Engineer: The target is a DUF5655 domain-containing protein: MDLAEYLAAHEDSRALFDELRRVILKLGPVTERASVSQVAFRDRRTFALAWAPGQYLGERAAPLVLSVVLPWRDADPRWKEIVGPRSGGFLHHLELHGTSEIDDQVKTWIAAAYAAARS

The starting binder is a nanobody, numbered sequentially: EVKLVESGGGLVQPGGSLRLSCAASGGVSPYDVLGWYRQTPGKQRDLVADITILGLTRYGDSVKGRFTISRDNTKNTVYLQMNSLKPEDTAVYYCARIRYRRRDGIDSKTYYWGQGTQVTVSS

Predicted starting complex, target first:
């Protein structure tokens, strides 16, 4: 099952993806590329991904994960996993369970990742 | 469960090139970092290169500029292009899957290893 099929079959994941996509596409120029496993958002470089851990981890998986590249390792406890340092910064993974979790803090993180990709 | 299958090792002359590949299966996720480590007898495994799902890379100092890591997320496969090979690059090369975990603000890593593939650089 690829990501598009997964989102079609799981309304909670689809609702989260649609809201997240709406927020991301409002930032300015953003190219969206879907693959079997993820949707990537880029301007010059990929700065964010959306993916569904249910494709991999099975039951009790979060409906959707937002992954963003920030030039710092953020201390906020909401981050599920952080990978880095690597070239380009730190990859932060945020599990999302409801659209209310796409709040002003998340929007601020997304905007920071977008700004970093353009610099 | 998790399987890492390497290919592409072998014997090559100094200055030559090889391309290693590693297919990861059995529950791989974008949380995982994929990469390559190498080991000579009697020594620890050393980082060669690793790569995140977004393409953020890390290289060991001795391979920078000569080796290139890349990743095909649709196949869960990582590649190592090795150019300008030297006798000092002779080692067993291990595919690695690195799972980062964060609990109570503390980060930790778990490594999963392939069987290894021999690379020998000699005339």
């Amino acid at each position: 099952m690829d990501l598009a099929e997964y989102l079609a079959a799981h309304e909670d994941s689809r609702a989260l993806f649609d809201e997240l996509r709406r927020v991301i596409l409002k930032l300015g120029p953003v190219t969206e590329r879907a693959s079997v496993s993820q949707v990537a958002f880029r301007d010059r470089r990929t700065f964010a991904l959306a993916w569904a851990p249910g494709q991999y981890l099975g039951e009790r998986a979060a409906p959707l994960v937002l992954s963003v590249v920030l030039p710092w390792r953020d201390a906020d406890p909401r981050w599920k996993e952080i990978v880095g340092p690597r070239s380009g910064g730190f990859l932060h993974h945020l599990e999302l369970h409801g659209t209310s979790e796409i709040d002003d803090q998340v929007k601020t993180w997304i905007a920071a990742a977008y700004a970093a990709a353009r610099s | 469960e998790v399987k890492l299958v390497e290919s592409g090792g072998g014997l090559v002359q100094p200055g030559g090139s090889l391309r290693l590949s590693c297919a990861a299966s059995g529950g791989v996720s974008p949380y995982d970092v994929l990469g390559w480590y190498r080991q000579t007898p009697g020594k620890q495994r050393d980082l060669v290169a690793d790569i995140t799902i977004l393409g953020l890379t890390r290289y060991g100092d001795s391979v920078k500029g000569r080796f290139t890591i890349s990743r095909d997320n649709t196949k869960n496969t990582v590649y190592l292009q090795m150019n300008s090979l030297k006798p000092e690059d002779t080692a067993v090369y291990y595919c690695a899957r690195i799972r980062y975990r964060r609990r109570d603000g503390i980060d930790s890593k778990t490594y999963y290893w392939g069987q290894g593939t021999q690379v020998t650089v000699s005339s």

Analyst: All structures and binding outcomes here are computed predictions, not measurements.

Engineer: True or false: T52->V + G55->E would boost the binder's affinity for the target.

Analyst: True, predicted affinity goes up, and this becomes the baseline. In CDR2, V52 lies against target R86 and L91 as threonine did. G55 only grazed target S87, whereas E55 has a side chain that hydrogen-bonds to target Q38. The pose also shifts, bringing binder I53 against target W51 and H93 and taking binder L54 off target T46 and L49. Neither mutation can be credited alone.

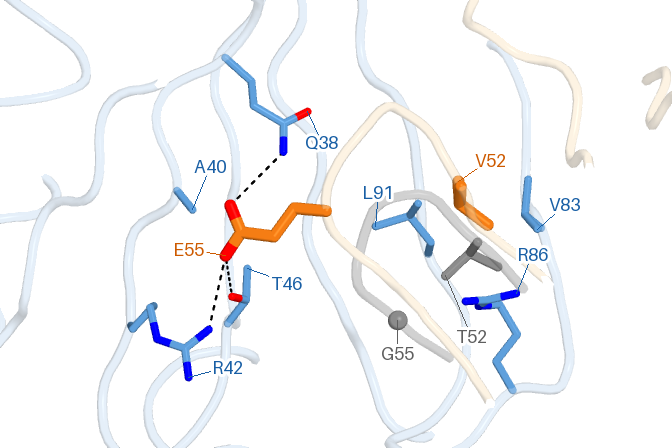
T52->V + G55->E near target Q38, R86 and L91, with old side chains gray, new ones orange and target residues blue. In every panel, a dashed line is a polar contact in that particular model; the text goes by what most predictions agree on, which may be fewer bonds.

Engineer: Does the I53->S + R101->D variant bind less well than the baseline?

Analyst: Yes, far less well in the prediction, so both mutations are dropped. Serine gives up isoleucine's contact with target W51 and H93 and hardly reaches target Q38. In CDR3, D101 puts a negative charge near target E81, which arginine only brushed. Lost packing and charge repulsion could both contribute.

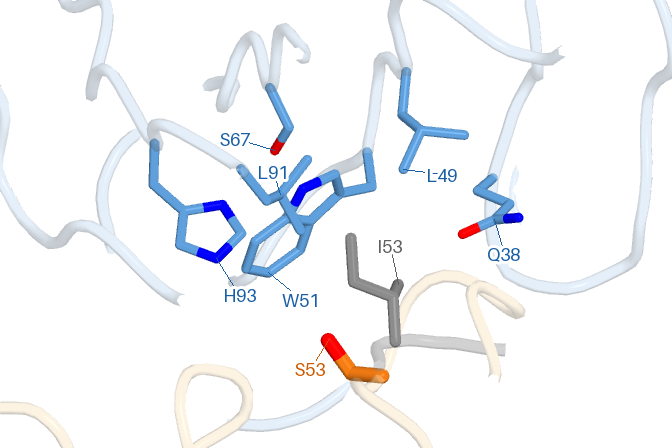
I53->S with target Q38, W51 and H93.

Engineer: Tell me whether I53->F + D104->G affects binding.

Analyst: It doesn't appear to: predicted binding is about level, and the baseline stays. F53 still meets target W51 but lacks isoleucine's contact with target H93, so the larger side chain adds no packing partners here. Binder position 104 makes no lasting contact as either residue.

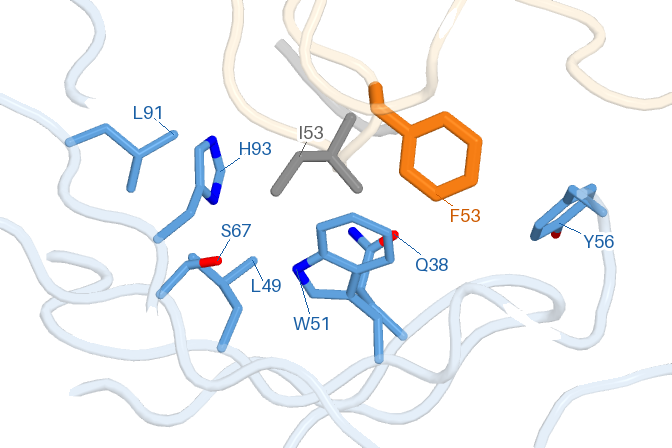
I53->F with target L49, W51 and H93.

Engineer: Is the Y31->W + R102->F variant a stronger binder than the baseline?

Analyst: No, it is predicted to be weaker and is set aside. In CDR1, W31 keeps tyrosine's packing partners and adds target V65, but loses the hydrogen bond to target E95. In CDR3, R102 hydrogen-bonded to the backbone of target D76 and W79. Phenylalanine's ring cannot do that and rests against target R73 instead. The missing hydrogen bonds at either site may explain the decline.

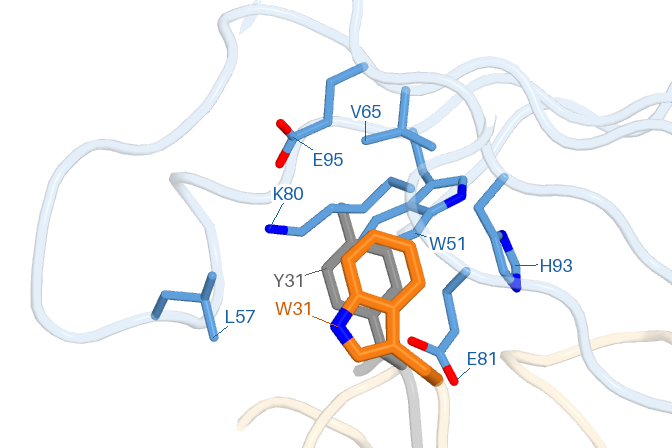
Y31->W with target W51, V65 and E95.

Engineer: True or false: Y31->H + I53->F would boost affinity.

Analyst: True, computed affinity rises, and both mutations are kept. H31 holds on to target W51 and H93 while letting go of K80, E81 and E95. F53 now nestles among target Q38, L49, W51, S67, L91 and H93, and its backbone hydrogen-bonds to that glutamine. The same phenylalanine reached much less with Y31 present, so the smaller histidine may let it settle in, though no step tests that mutation alone.

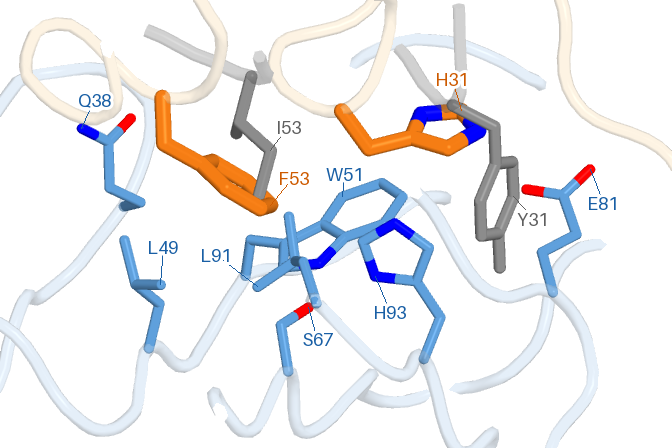
Y31->H + I53->F with target Q38, L49, W51 and H93.

Engineer: Does the P30->W + F53->L variant bind less well than the baseline?

Analyst: Yes, it is expected to bind less well, so the baseline holds. W30 touches target S37 and Y56 as proline did, but misses W51. L53 retains only target L49 and W51 and loses the backbone hydrogen bond to target Q38. Leucine probably fills this site less fully than phenylalanine, although replacing the proline may also cost something.

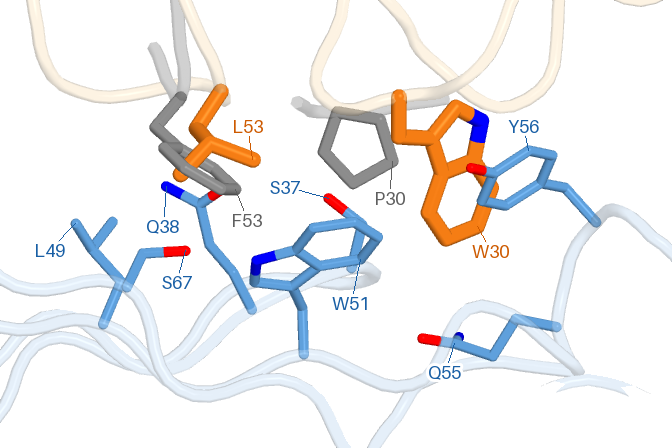
P30->W + F53->L with target S37, L49, W51 and Y56.

Engineer: Tell me whether D107->L affects binding.

Analyst: It seems to: predicted binding weakens sharply, and D107 stays. Both side chains lie against target R73, but only aspartate forms a salt bridge with it. With no other mutation involved, this suggests that the charge pairing is what matters at this CDR3 position.

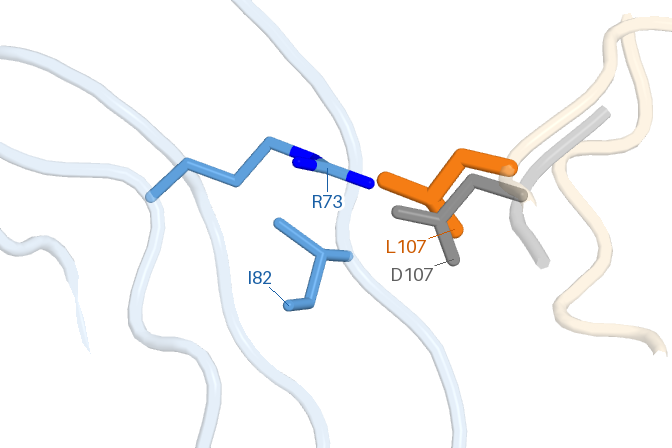
D107->L with target R73 and I82.

Engineer: Is the L54->Y variant a stronger binder than the baseline?

Analyst: No, it is modelled as roughly equivalent and isn't carried forward. Tyrosine keeps leucine's contact with target Q38 and extends to target S35. Simply covering more of this polar patch seems to bring little.

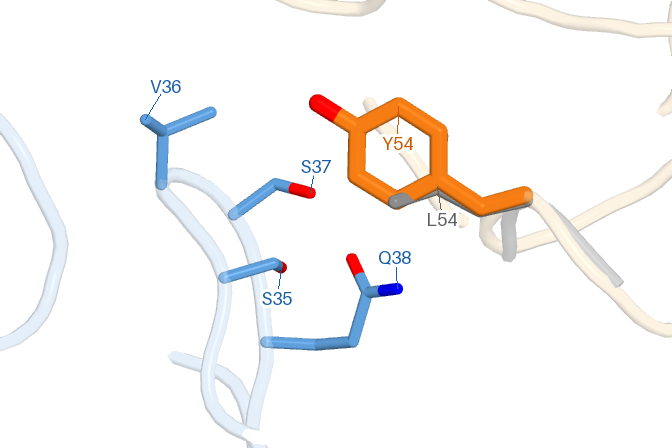
L54->Y with target S35 and Q38.

Engineer: True or false: P30->E would boost affinity.

Analyst: False; predicted affinity falls steeply, so proline remains. P30 sits against target S37, W51 and Y56. Glutamate hydrogen-bonds to target S35, S37 and Q38, but leaves the aromatic rings. Binder H31 also loses target H93, while binder F53's backbone bond and L54's contact with target Q38 disappear. The new hydrogen bonds apparently cannot repay the lost packing and the disturbance nearby.

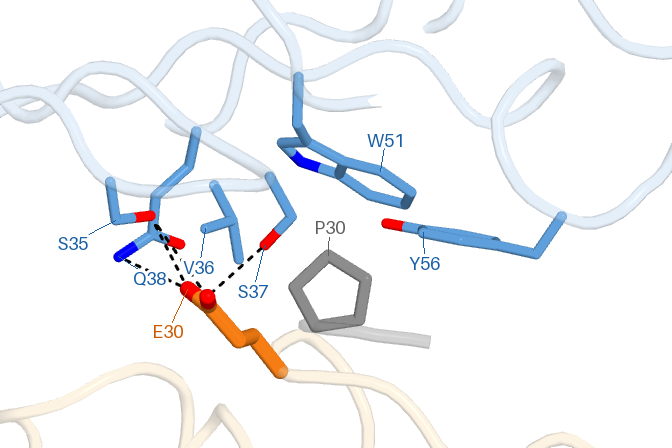
P30->E with target S35, S37, Q38, W51 and Y56.

Engineer: Does the F53->I + R102->S variant bind less well than the baseline?

Analyst: Yes, much less well by prediction, and neither mutation is kept. I53 preserves the backbone bond to target Q38 and contact with target L49 and L91, but no longer reaches W51, S67 or H93. S102 hydrogen-bonds to the target backbone at I82, replacing arginine's bonds at A75, D76 and W79. Either shortened side chain could be responsible, or both.

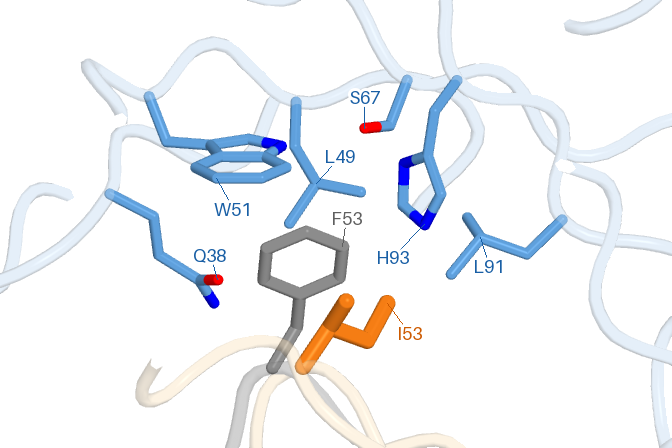
F53->I with target L49, W51, L91 and H93.

Engineer: Tell me whether L54->D affects binding.

Analyst: It seems to: modelled binding improves, giving a new baseline. Leucine merely leaned on target Q38, whereas aspartate hydrogen-bonds to it and forms a salt bridge with target R33. Binder L56 also gains a backbone hydrogen bond to target R86. Since tyrosine made little difference here, complementary charge looks more useful than bulk.

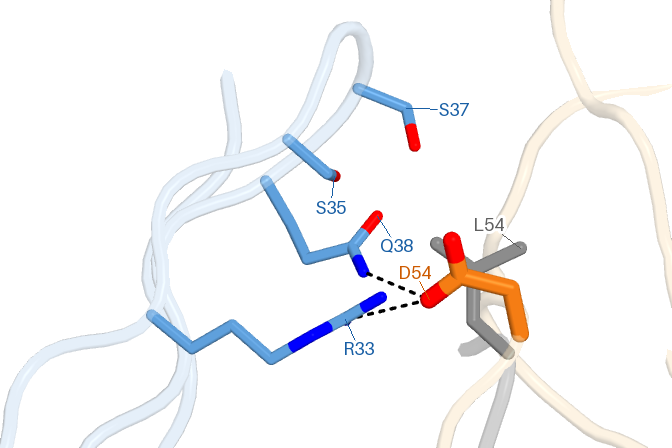
L54->D with target R33, S35 and Q38.

Engineer: Is the P30->L + F53->T variant a stronger binder than the baseline?

Analyst: No, it is computed to be far weaker and is discarded. L30 keeps target Y56 but loses S37. T53 only skims target Q38 and L49, where phenylalanine pressed against those and W51, S67 and H93. Vacating that site is a plausible cause, though the proline's share cannot be separated out.

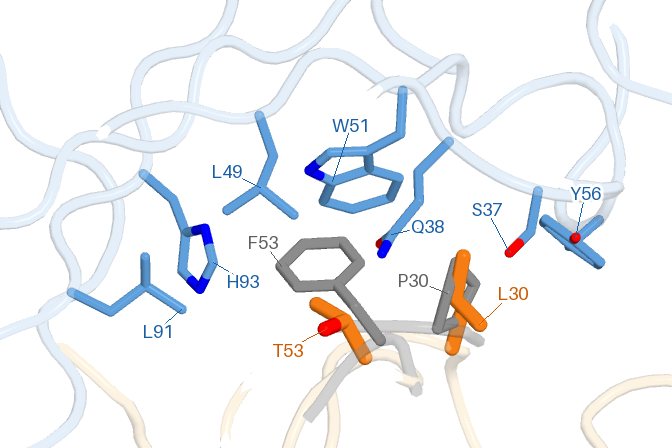
P30->L + F53->T with target S37, Q38, L49 and Y56.

Engineer: True or false: F53->K would boost affinity.

Analyst: False; expected affinity drops a long way, so F53 stays. Lysine lies along target Q38, L49 and W51 and makes a backbone hydrogen bond to the glutamine, yet misses target S67 and H93. Binder S29, P30 and T74 lose contacts too, while V52 and E55 gain some. A flexible, charged chain seems a poor substitute for a ring in this largely nonpolar site.

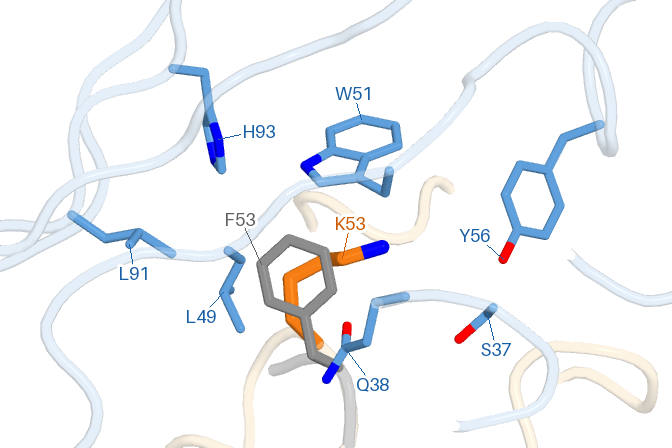
F53->K with target Q38, L49, W51 and H93.

Engineer: Does the R58->E variant bind less well than the baseline?

Analyst: No, it is predicted to bind better, and the mutation is adopted. R58 held a positive charge close to target R86. Glutamate fits against target R86 and S87 and hydrogen-bonds to that serine's backbone and side chain. Binder D54 also gains a hydrogen bond to target S35. E58 shows no salt bridge, so relief of repulsion and the new contacts are the likely explanation.

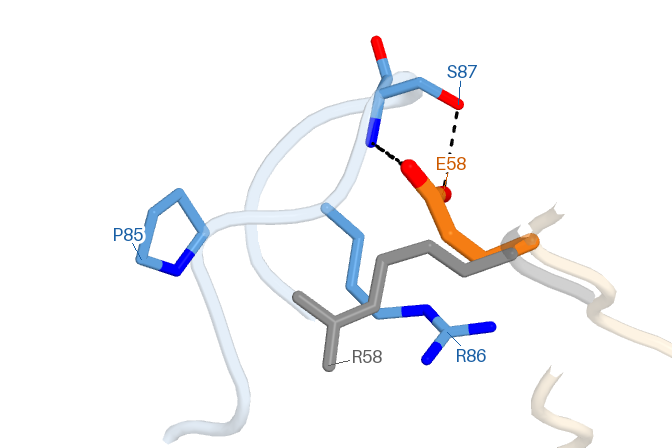
R58->E with target R86 and S87.

Engineer: Tell me whether D54->V + L56->Y affects binding.

Analyst: It seems to: computed binding weakens, and the baseline stands. Valine forfeits the salt bridge to target R33 and the hydrogen bonds to target S35 and Q38. Y56 trades packing against target T46 for V69 and R86, while binder E55 loses its packing against target A40, T46 and L49. Removing the aspartate is a likely cause given its earlier benefit, but tyrosine's own effect is unresolved.

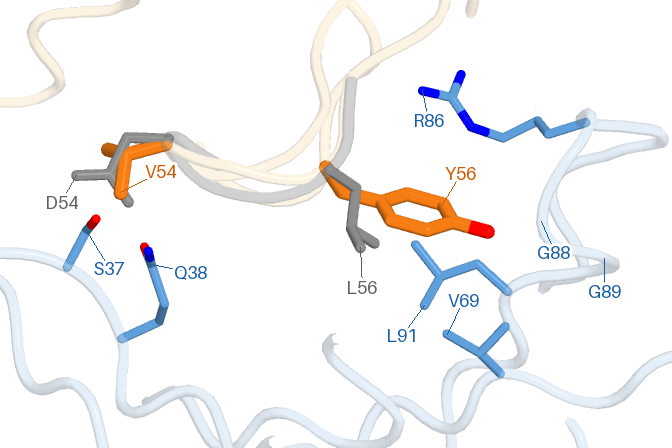
D54->V + L56->Y with target Q38, V69, R86 and L91.

Engineer: Which design comes out best overall?

Analyst: The one carrying Y31->H + T52->V + I53->F + L54->D + G55->E + R58->E. It is predicted to bind far better than the start, with a confidently modelled interface.

Its sequence is: EVKLVESGGGLVQPGGSLRLSCAASGGVSPHDVLGWYRQTPGKQRDLVADIVFDELTEYGDSVKGRFTISRDNTKNTVYLQMNSLKPEDTAVYYCARIRYRRRDGIDSKTYYWGQGTQVTVSS

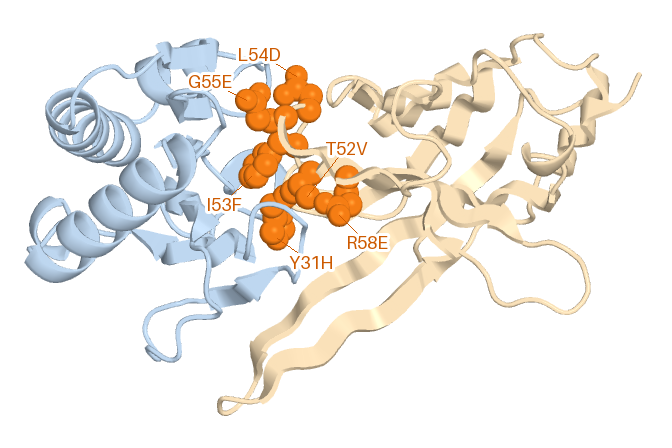
The whole final complex, with the target pale blue, the binder pale orange and side chains that differ from the start as orange spheres.

Engineer: What does this target want from a binder?

Analyst: The predictions favor an aromatic core with acidic residues facing the target's arginines. Binder F53 fits against target L49, W51 and H93, supported by compact P30 and H31, while nonpolar V52 and L56 cover target L91. Binder D54 pairs with target R33, E55 with target R33 and R42, D50 with target R86, and D107 with target R73. Binder E58 hydrogen-bonds to target S87, and binder R102 to the target backbone at D76 and W79. The evidence is cleanest for binder positions 30, 53, 54, 58 and 107, each mutated alone.

The predictions argue against small or charged residues at binder position 53, losing the acid at 107, and placing like charges together. Replacing binder R102 also looks risky, though it only changed alongside other mutations. Acid is not welcome everywhere: at binder position 30, proline's packing is favored over glutamate's hydrogen bonds.